Student: Which surface does this minibinder cover on its target, a siphovirus Gp37-like domain-containing protein?

Target: MKVFAFDENMNRIGELKYIQLLWDRNNTEPGGFTLYQQSKHYIEAAYIMAEGRREVGIVYKPSYKSDPNGRYVTTEGKFAEDMTNDATTGHGMTIVASKRMNDQFMSYLNAKGIKEANDSESMKQRDEVITRCLDVGVEMYRILALDQESFQINWNGGWEIKFVKPRDTGIRFSKGIGNAKEIVYSQDMSVYKHKCTGYVEIPDDVVKEGYSGTSYVGGKYYESDSFTSTLKVEDRFKQKEMSMDFSMPEGLDITAANKSKIKAQIVQMCQLELLNHYVIRDIEVTPLQIAGCRYLIDYDLGDIVLVEIPEVGITYEAQIIEVHEVWEKNTQTYTITLGHKKIKR

Starting binder: ASYRYPLRRARRLVRILRAQFEKFVNEDDINALSAEERLYLAVLIARIEQVVAKLEALKAEDDTPDVRKVLRAARQLLAQMEQFRRDAKPR

Computed backbone of the complex, before any changes:
Amino acid sequence: MKVFAFDENMNRIGELKYIQLLWDRNNTEPGGFTLYQQSKHYIEAAYIMAEGRREVGIVYKPSYKSDPNGRYVTTEGKFAEDMTNDATTGHGMTIVASKRMNDQFMSYLNAKGIKEANDSESMKQRDEVITRCLDVGVEMYRILALDQESFQINWNGGWEIKFVKPRDTGIRFSKGIGNAKEIVYSQDMSVYKHKCTGYVEIPDDVVKEGYSGTSYVGGKYYESDSFTSTLKVEDRFKQKEMSMDFSMPEGLDITAANKSKIKAQIVQMCQLELLNHYVIRDIEVTPLQIAGCRYLIDYDLGDIVLVEIPEVGITYEAQIIEVHEVWEKNTQTYTITLGHKKIKR
Amino acid sequence: ASYRYPLRRARRLVRILRAQFEKFVNEDDINALSAEERLYLAVLIARIEQVVAKLEALKAEDDTPDVRKVLRAARQLLAQMEQFRRDAKPR
């Protein structure tokens, strides 16, 4: 696979000969690359692109090494999706159900010179969601992950963002079919939580003015609500609960008139928090390319596939959330990582 | 539940690096390496050294049996790569 260097204006300035390239694609956070070169082949670049790949690599960290192990340059970077983390939500991101989701995300990105692509898909409409993360990209990935949605940033005479939906491929991976060299499966339920209860402090004067139904704990009044996961798990795991203290964002005043909106916001924040506690299965597949099951032709990052492991009695439907490629001497190896099922609201 | 596990990423890297090293050893004369072959081995060593460093940091934050197992595998691979390079002669 040929790799090319680009300047700050996206002019191609040379081919990057390399010893190894790590190309780590990701559907739930910005991906990245690591390029190992003989020092004589190094070209200082702002960006890199690889032949037959869509991602644009932003160069962040060239490192020079001369020691008993050899002389080489290691260049590390992130894919262009990381540009969304250069933008801030300020005090939080406000999502309203009456506006197109894409347009609301774009309102935080327009000042960065990123335009929505013409073939961008419309993301699922949501109830009002207010978060406290300062990085736009972190919030976008978290919100979109609720429906296995994501986004891609490419260069097309300018920076473009394309919002993408998951595609159900119908592809099954198994050793019996012959399209998987290795399948690694593990289940870890130790961090799993099935229910989150959220608490918001209600000021004394708001209670005096008629806000009712609070609990009184430690000298303070609290409104609360909860979200219970719809994930099918064994009964013994359904008893795993957590609690969180939340704050309302600047756009949602704590008043008796807003009680219903406050409770709905608590429920949504609980649902988002449970995403950090859904570690139930880790699945990695080392694919073999066969007819009807070819990487970048029949399936790609973000697609929905099945994995069958008859030896442990599982058939699991999941999204391809990571693709890790290693290139050396025109040889490629890659693995795919499968993520959780979609969480219903 | 995070979609991104530092331990899972490290385990994957150790597995890939072991496969690359084993292929390299099977295709080369273990008694002699060219300058290009020594540089390739140096890159493999640098990669596994980075994985060991990340695993040591992870162990310092969260010392679990699973972290210890992966760290031991990474250190063993590094030692094998270094021993192979020490045993090899110029070609």

Tutor: Mostly strands. Arginines on binder helix 1 meet an acidic patch including target Asp282, Glu284 and Glu322, while helix 2 lies against target Ile19, Tyr36 and Tyr72. All structures and binding effects here are predicted, not measured. Each trial changes the reference, the best binder so far.

Student: Does leucine 39 to glutamate, with arginine 47 to tyrosine and glutamine 50 to valine, compromise binding?

Tutor: Yes, severely, by prediction. Binder Leu39 rested against target Ile19 and Tyr72, and binder Arg47 hydrogen-bonded to target Gln20. A charge may suit that greasy patch poorly, but the variant cannot be placed reliably.

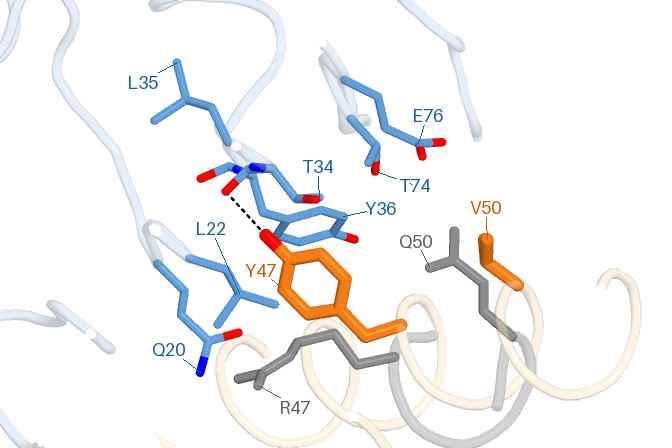
Arginine 47 to tyrosine and glutamine 50 to valine (old gray, new orange), near target Gln20 and Tyr36 (blue). These views use one predicted model apiece and draw its polar contacts as dashes; the text goes by what most predictions agree on, which may be fewer bonds.

Student: Would arginine 4 to lysine and tyrosine 5 to glutamate leave it binding any differently?

Tutor: No, essentially no differently in the model. Binder position 4 trades a salt bridge with target Glu29 for one with Asp188. Binder Glu5 approaches target Glu322, a repulsion that new bridges from binder Arg8 and Arg9 may offset.

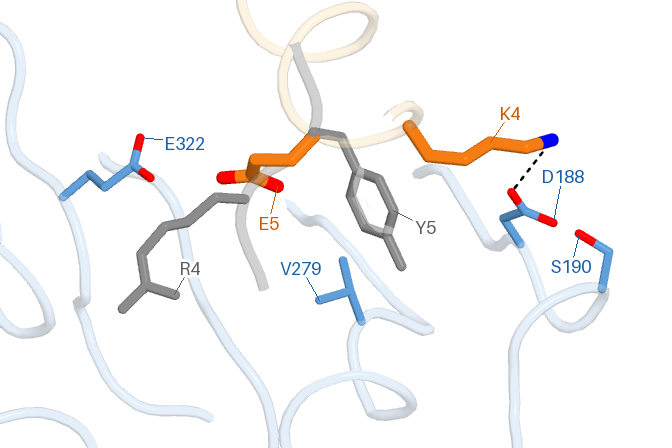
Arginine 4 to lysine and tyrosine 5 to glutamate, near target Asp188 and Glu322.

Student: Is the variant with arginine 4 to histidine, tyrosine 5 to threonine and glutamine 20 to alanine going to bind worse?

Tutor: Yes, far worse, as computed. Binder Arg4 paired with target Glu29, and binder Gln20 grazed target Glu328. Without a dependable new structure, the cause is unclear.

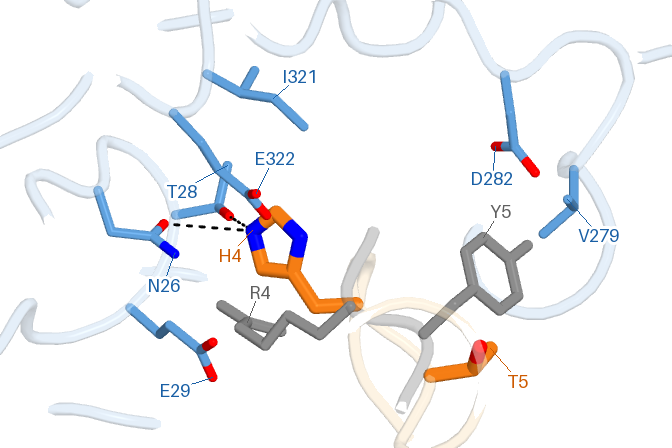
Arginine 4 to histidine and tyrosine 5 to threonine, near target Glu29 and Glu322.

Student: Do tyrosine 40 to asparagine and arginine 85 to threonine compromise binding?

Tutor: Yes, predicted binding weakens. Binder Tyr40 hydrogen-bonded to target Glu328, and binder Arg85 touched target Asn69. Asparagine may be too short to reach, though the new arrangement is uncertain.

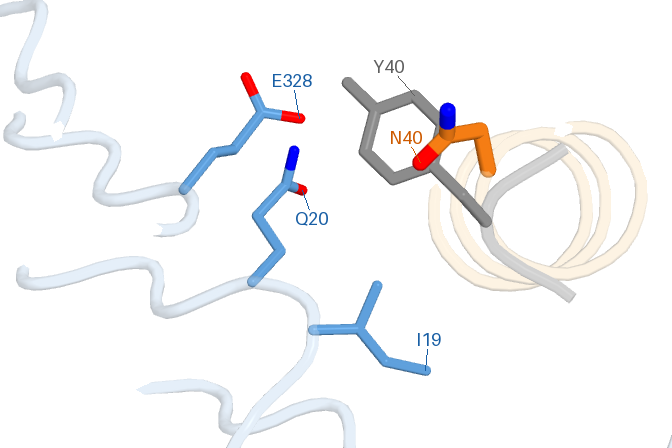
Tyrosine 40 to asparagine, near target Gln20 and Glu328.

Student: Would alanine 1 to serine, arginine 4 to histidine and leucine 39 to alanine make any difference?

Tutor: No, essentially none is expected. Binder positions 1 and 4 lose their contacts, and Ala39 only brushes the leucine's patch. The binder shifts, bringing its Ala42 against target Tyr72, which may compensate.

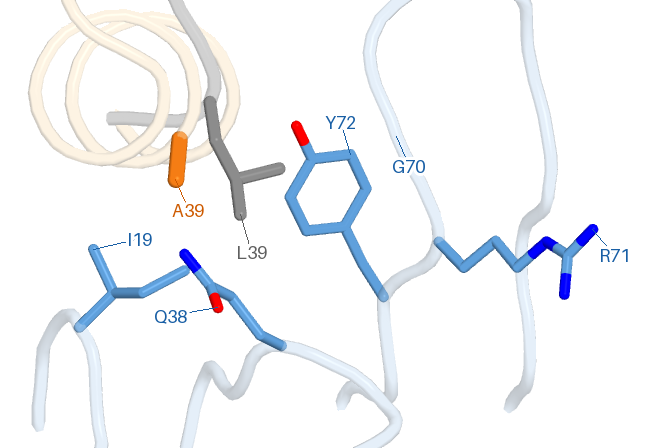
Leucine 39 to alanine, near target Ile19, Gln38 and Tyr72.

Student: Will it bind worse with isoleucine 16 to phenylalanine, tyrosine 40 to glutamine and arginine 85 to leucine?

Tutor: Yes, much worse in the prediction, with no trustworthy placement. Losing the binder's Tyr40 ring from target Gln20 and Glu328 may matter, but its Arg85 is again replaced too.

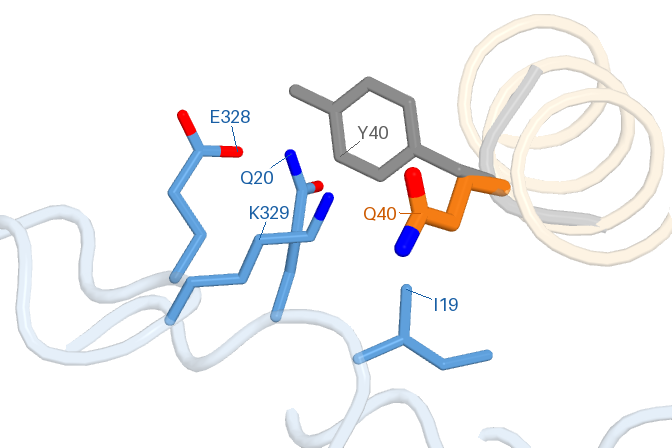
Tyrosine 40 to glutamine, near target Gln20 and Glu328.

Student: Do leucine 39 to glutamine, isoleucine 45 to histidine and arginine 85 to lysine compromise binding?

Tutor: Yes, modelled binding falls sharply, and the new contacts are unresolved. Since alanine is tolerated at binder position 39, polarity beside target Ile19 may cost more than lost bulk.

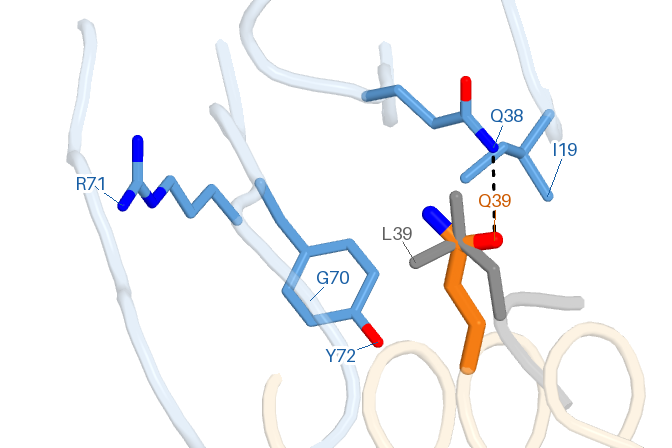
Leucine 39 to glutamine, near target Ile19 and Tyr72.

Student: Would arginine 8 to asparagine and arginine 85 to tryptophan alter binding?

Tutor: Yes, it is predicted to be far weaker. Binder Arg8 bridged to target Asp282 and Glu322. Neutral asparagine cannot form salt bridges, a plausible cause, although where this variant sits is unknown.

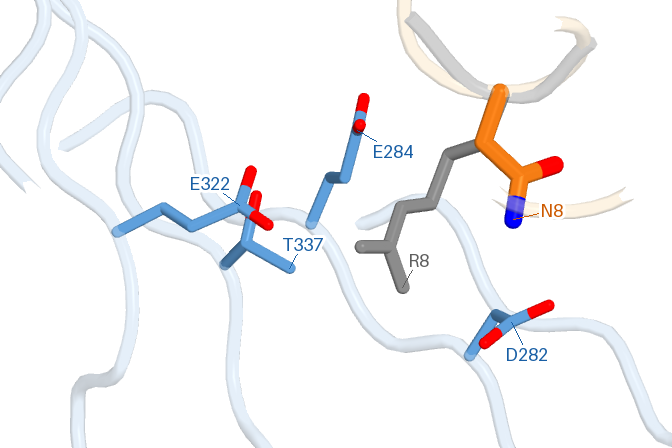
Arginine 8 to asparagine, near target Asp282, Glu284 and Glu322.

Student: Is the variant with tyrosine 3 to leucine and alanine 46 to tryptophan going to bind worse?

Tutor: Yes, far worse, by calculation. Binder Tyr3 leaned on target Thr28, and binder Ala46 just reached target Tyr72. Tryptophan might crowd that spot, but no reliable structure shows it.

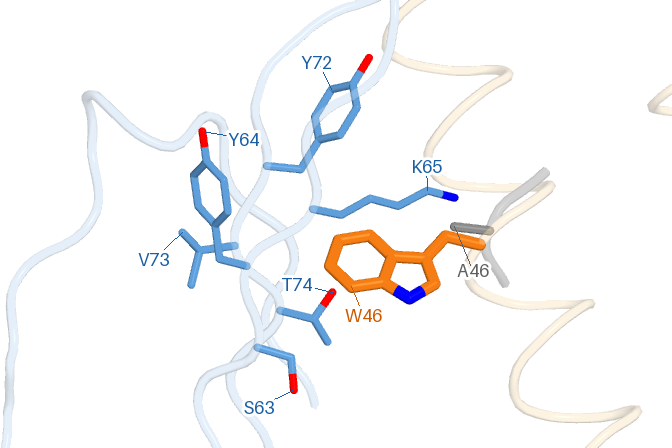
Alanine 46 to tryptophan, near target Lys65 and Tyr72.

Student: Do alanine 1 to glycine and tyrosine 3 to phenylalanine compromise binding?

Tutor: No, predicted binding matches the reference. Contact with target Asn276 fades, and those with Thr28 and Lys65 disappear, suggesting they contribute little.

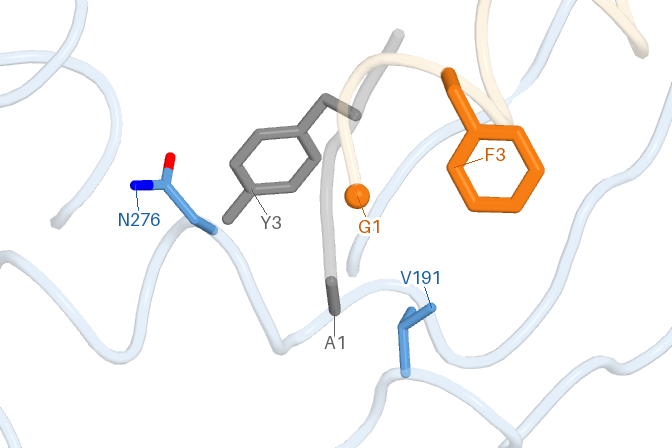
Alanine 1 to glycine and tyrosine 3 to phenylalanine, near target Val191 and Asn276.

Student: Would it bind differently with alanine 1 to phenylalanine and valine 43 to methionine?

Tutor: Yes, much more weakly in the model, with no clear placement. Binder Ala1 met target Asn276, and binder Val43 fitted against target Ile19 and Tyr36. Either site may lack room for more bulk.

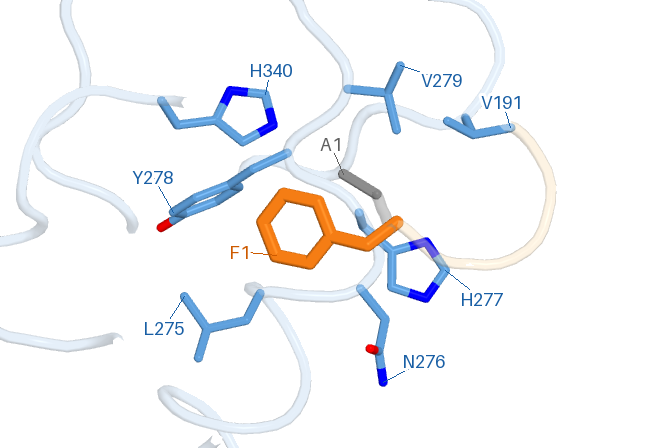
Alanine 1 to phenylalanine, near target Val191 and Asn276.

Student: Are arginine 47 to glutamine and arginine 85 to tyrosine going to worsen binding?

Tutor: Yes, that is the prediction. Binder Arg47 lay along target Gln20, Leu22 and Tyr36. Shorter glutamine may cover less, though the new contacts are uncertain.

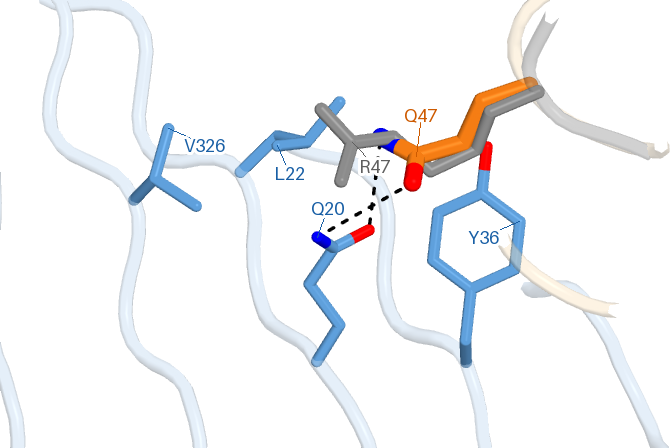
Arginine 47 to glutamine, near target Gln20, Leu22 and Tyr36.

Student: Do arginine 4 to histidine and leucine 13 to aspartate compromise binding?

Tutor: No, they bring a large predicted improvement, and this becomes the reference. Binder position 4 leaves target Glu29 to hydrogen-bond with Asp282, and binder Asp13 grazes target His324, where leucine had no steady contact. Binder Arg8 gains target Glu284 and Thr337, although binder Arg12 loses its hydrogen bond to target His324. Earlier His4 variants show no gain, so Asp13 or the combination may be responsible.

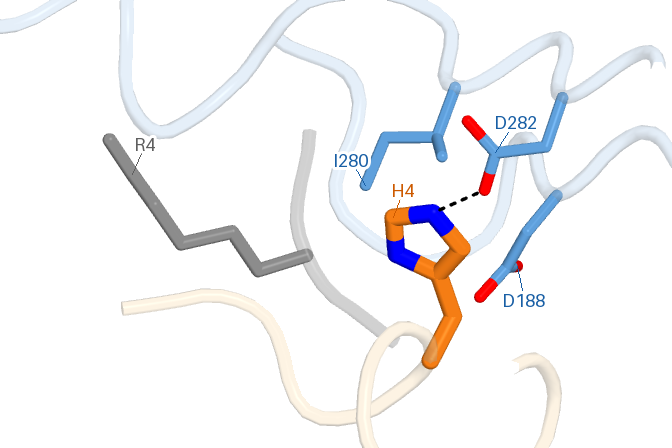
Arginine 4 to histidine, near target Asp188 and Asp282.

Student: Would tyrosine 5 to threonine, proline 6 to arginine and arginine 85 to glutamine leave it binding differently?

Tutor: Yes, more strongly, as computed, so all three join the reference. Contacts explain little: binder Thr5 now skims target Glu322, binder position 6 still has no steady partner, and Gln85 keeps the contact with target Asn69. Removing proline might steady the helix.

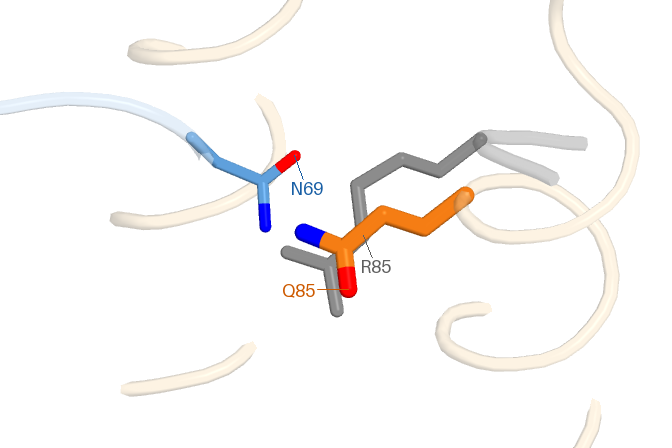
Arginine 85 to glutamine, near target Asn69.

Student: Is the variant with arginine 12 to alanine and arginine 38 to lysine going to bind worse?

Tutor: Yes, it is expected to. Binder Ala12 loses the salt bridge to target Glu322 and the packing against His324 and Thr335, while binder Lys38 loses the hydrogen bond to target Asn69. Either change could matter.

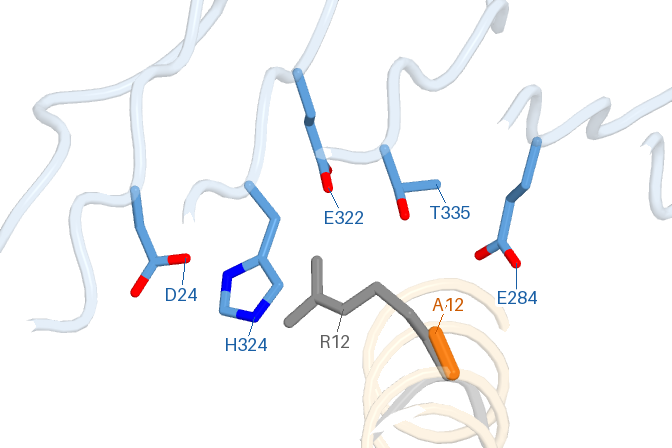
Arginine 12 to alanine, near target Glu284, Glu322 and His324.

Student: Do arginine 9 to leucine and arginine 47 to lysine compromise binding?

Tutor: Yes, heavily in the model, leaving no dependable structure. Binder Arg9 bridged to target Glu29 and Glu322, which leucine cannot do. Lysine keeps the charge but may miss arginine's hydrogen bond to target Gln20.

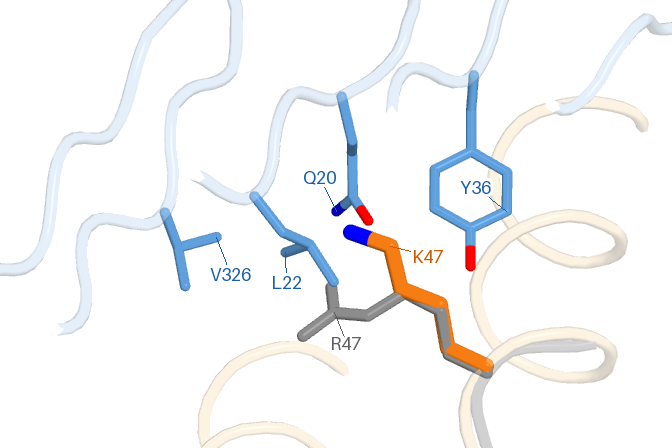
Arginine 47 to lysine, near target Gln20 and Tyr36.

Student: Would arginine 9 to valine and arginine 38 to lysine make a difference?

Tutor: Yes, predicted binding is weaker. Binder Val9 forfeits the salt bridges, and binder Lys38 touches target Asn69 without hydrogen bonding. A new bridge from binder Arg12 to target Asp24 apparently does not make up for this.

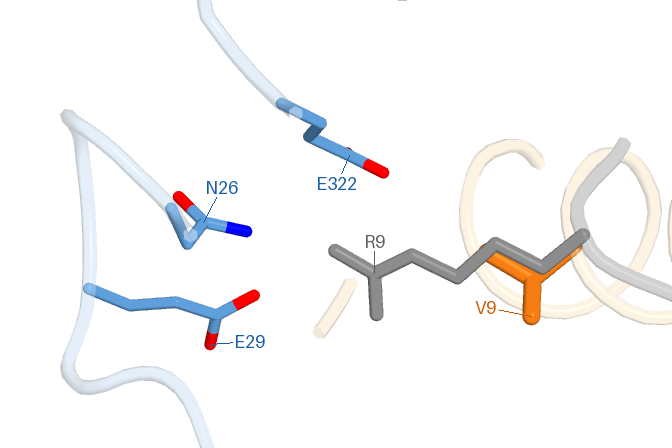
Arginine 9 to valine, near target Glu29 and Glu322.

Student: Which design is best overall?

Tutor: The one carrying His4, Thr5, Arg6, Asp13 and Gln85. It has a confidently modelled interface and is predicted to bind far better than the start.

Its sequence: ASYHTRLRRARRDVRILRAQFEKFVNEDDINALSAEERLYLAVLIARIEQVVAKLEALKAEDDTPDVRKVLRAARQLLAQMEQFQRDAKPR

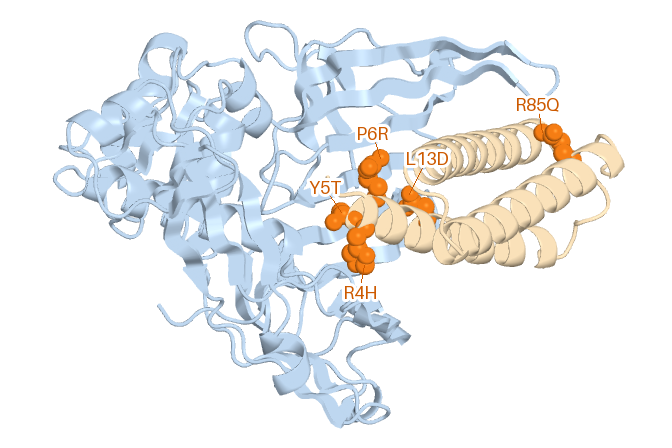
The final complex, target pale blue and binder pale orange, with changed side chains as orange spheres.

Student: What does this target want from a binder?

Tutor: On helix 1, the predictions favor arginines at 8, 9, 12 and 15 facing the target's acidic residues, His4 together with Asp13, and binder Gln20 hydrogen-bonding to target Glu328. On helix 2, they favor modest nonpolar side chains at 39 and 43 against target Ile19 and Tyr72, with binder Arg38, Tyr40 and Arg47 supplying hydrogen bonds. Glutamine suffices at binder position 85.

Because the changes come in groups, each position's role is an inference. With that caution, the predictions favor avoiding polar residues at binder position 39, extra bulk at 43 or 46, and the loss of Tyr40 or those interface arginines.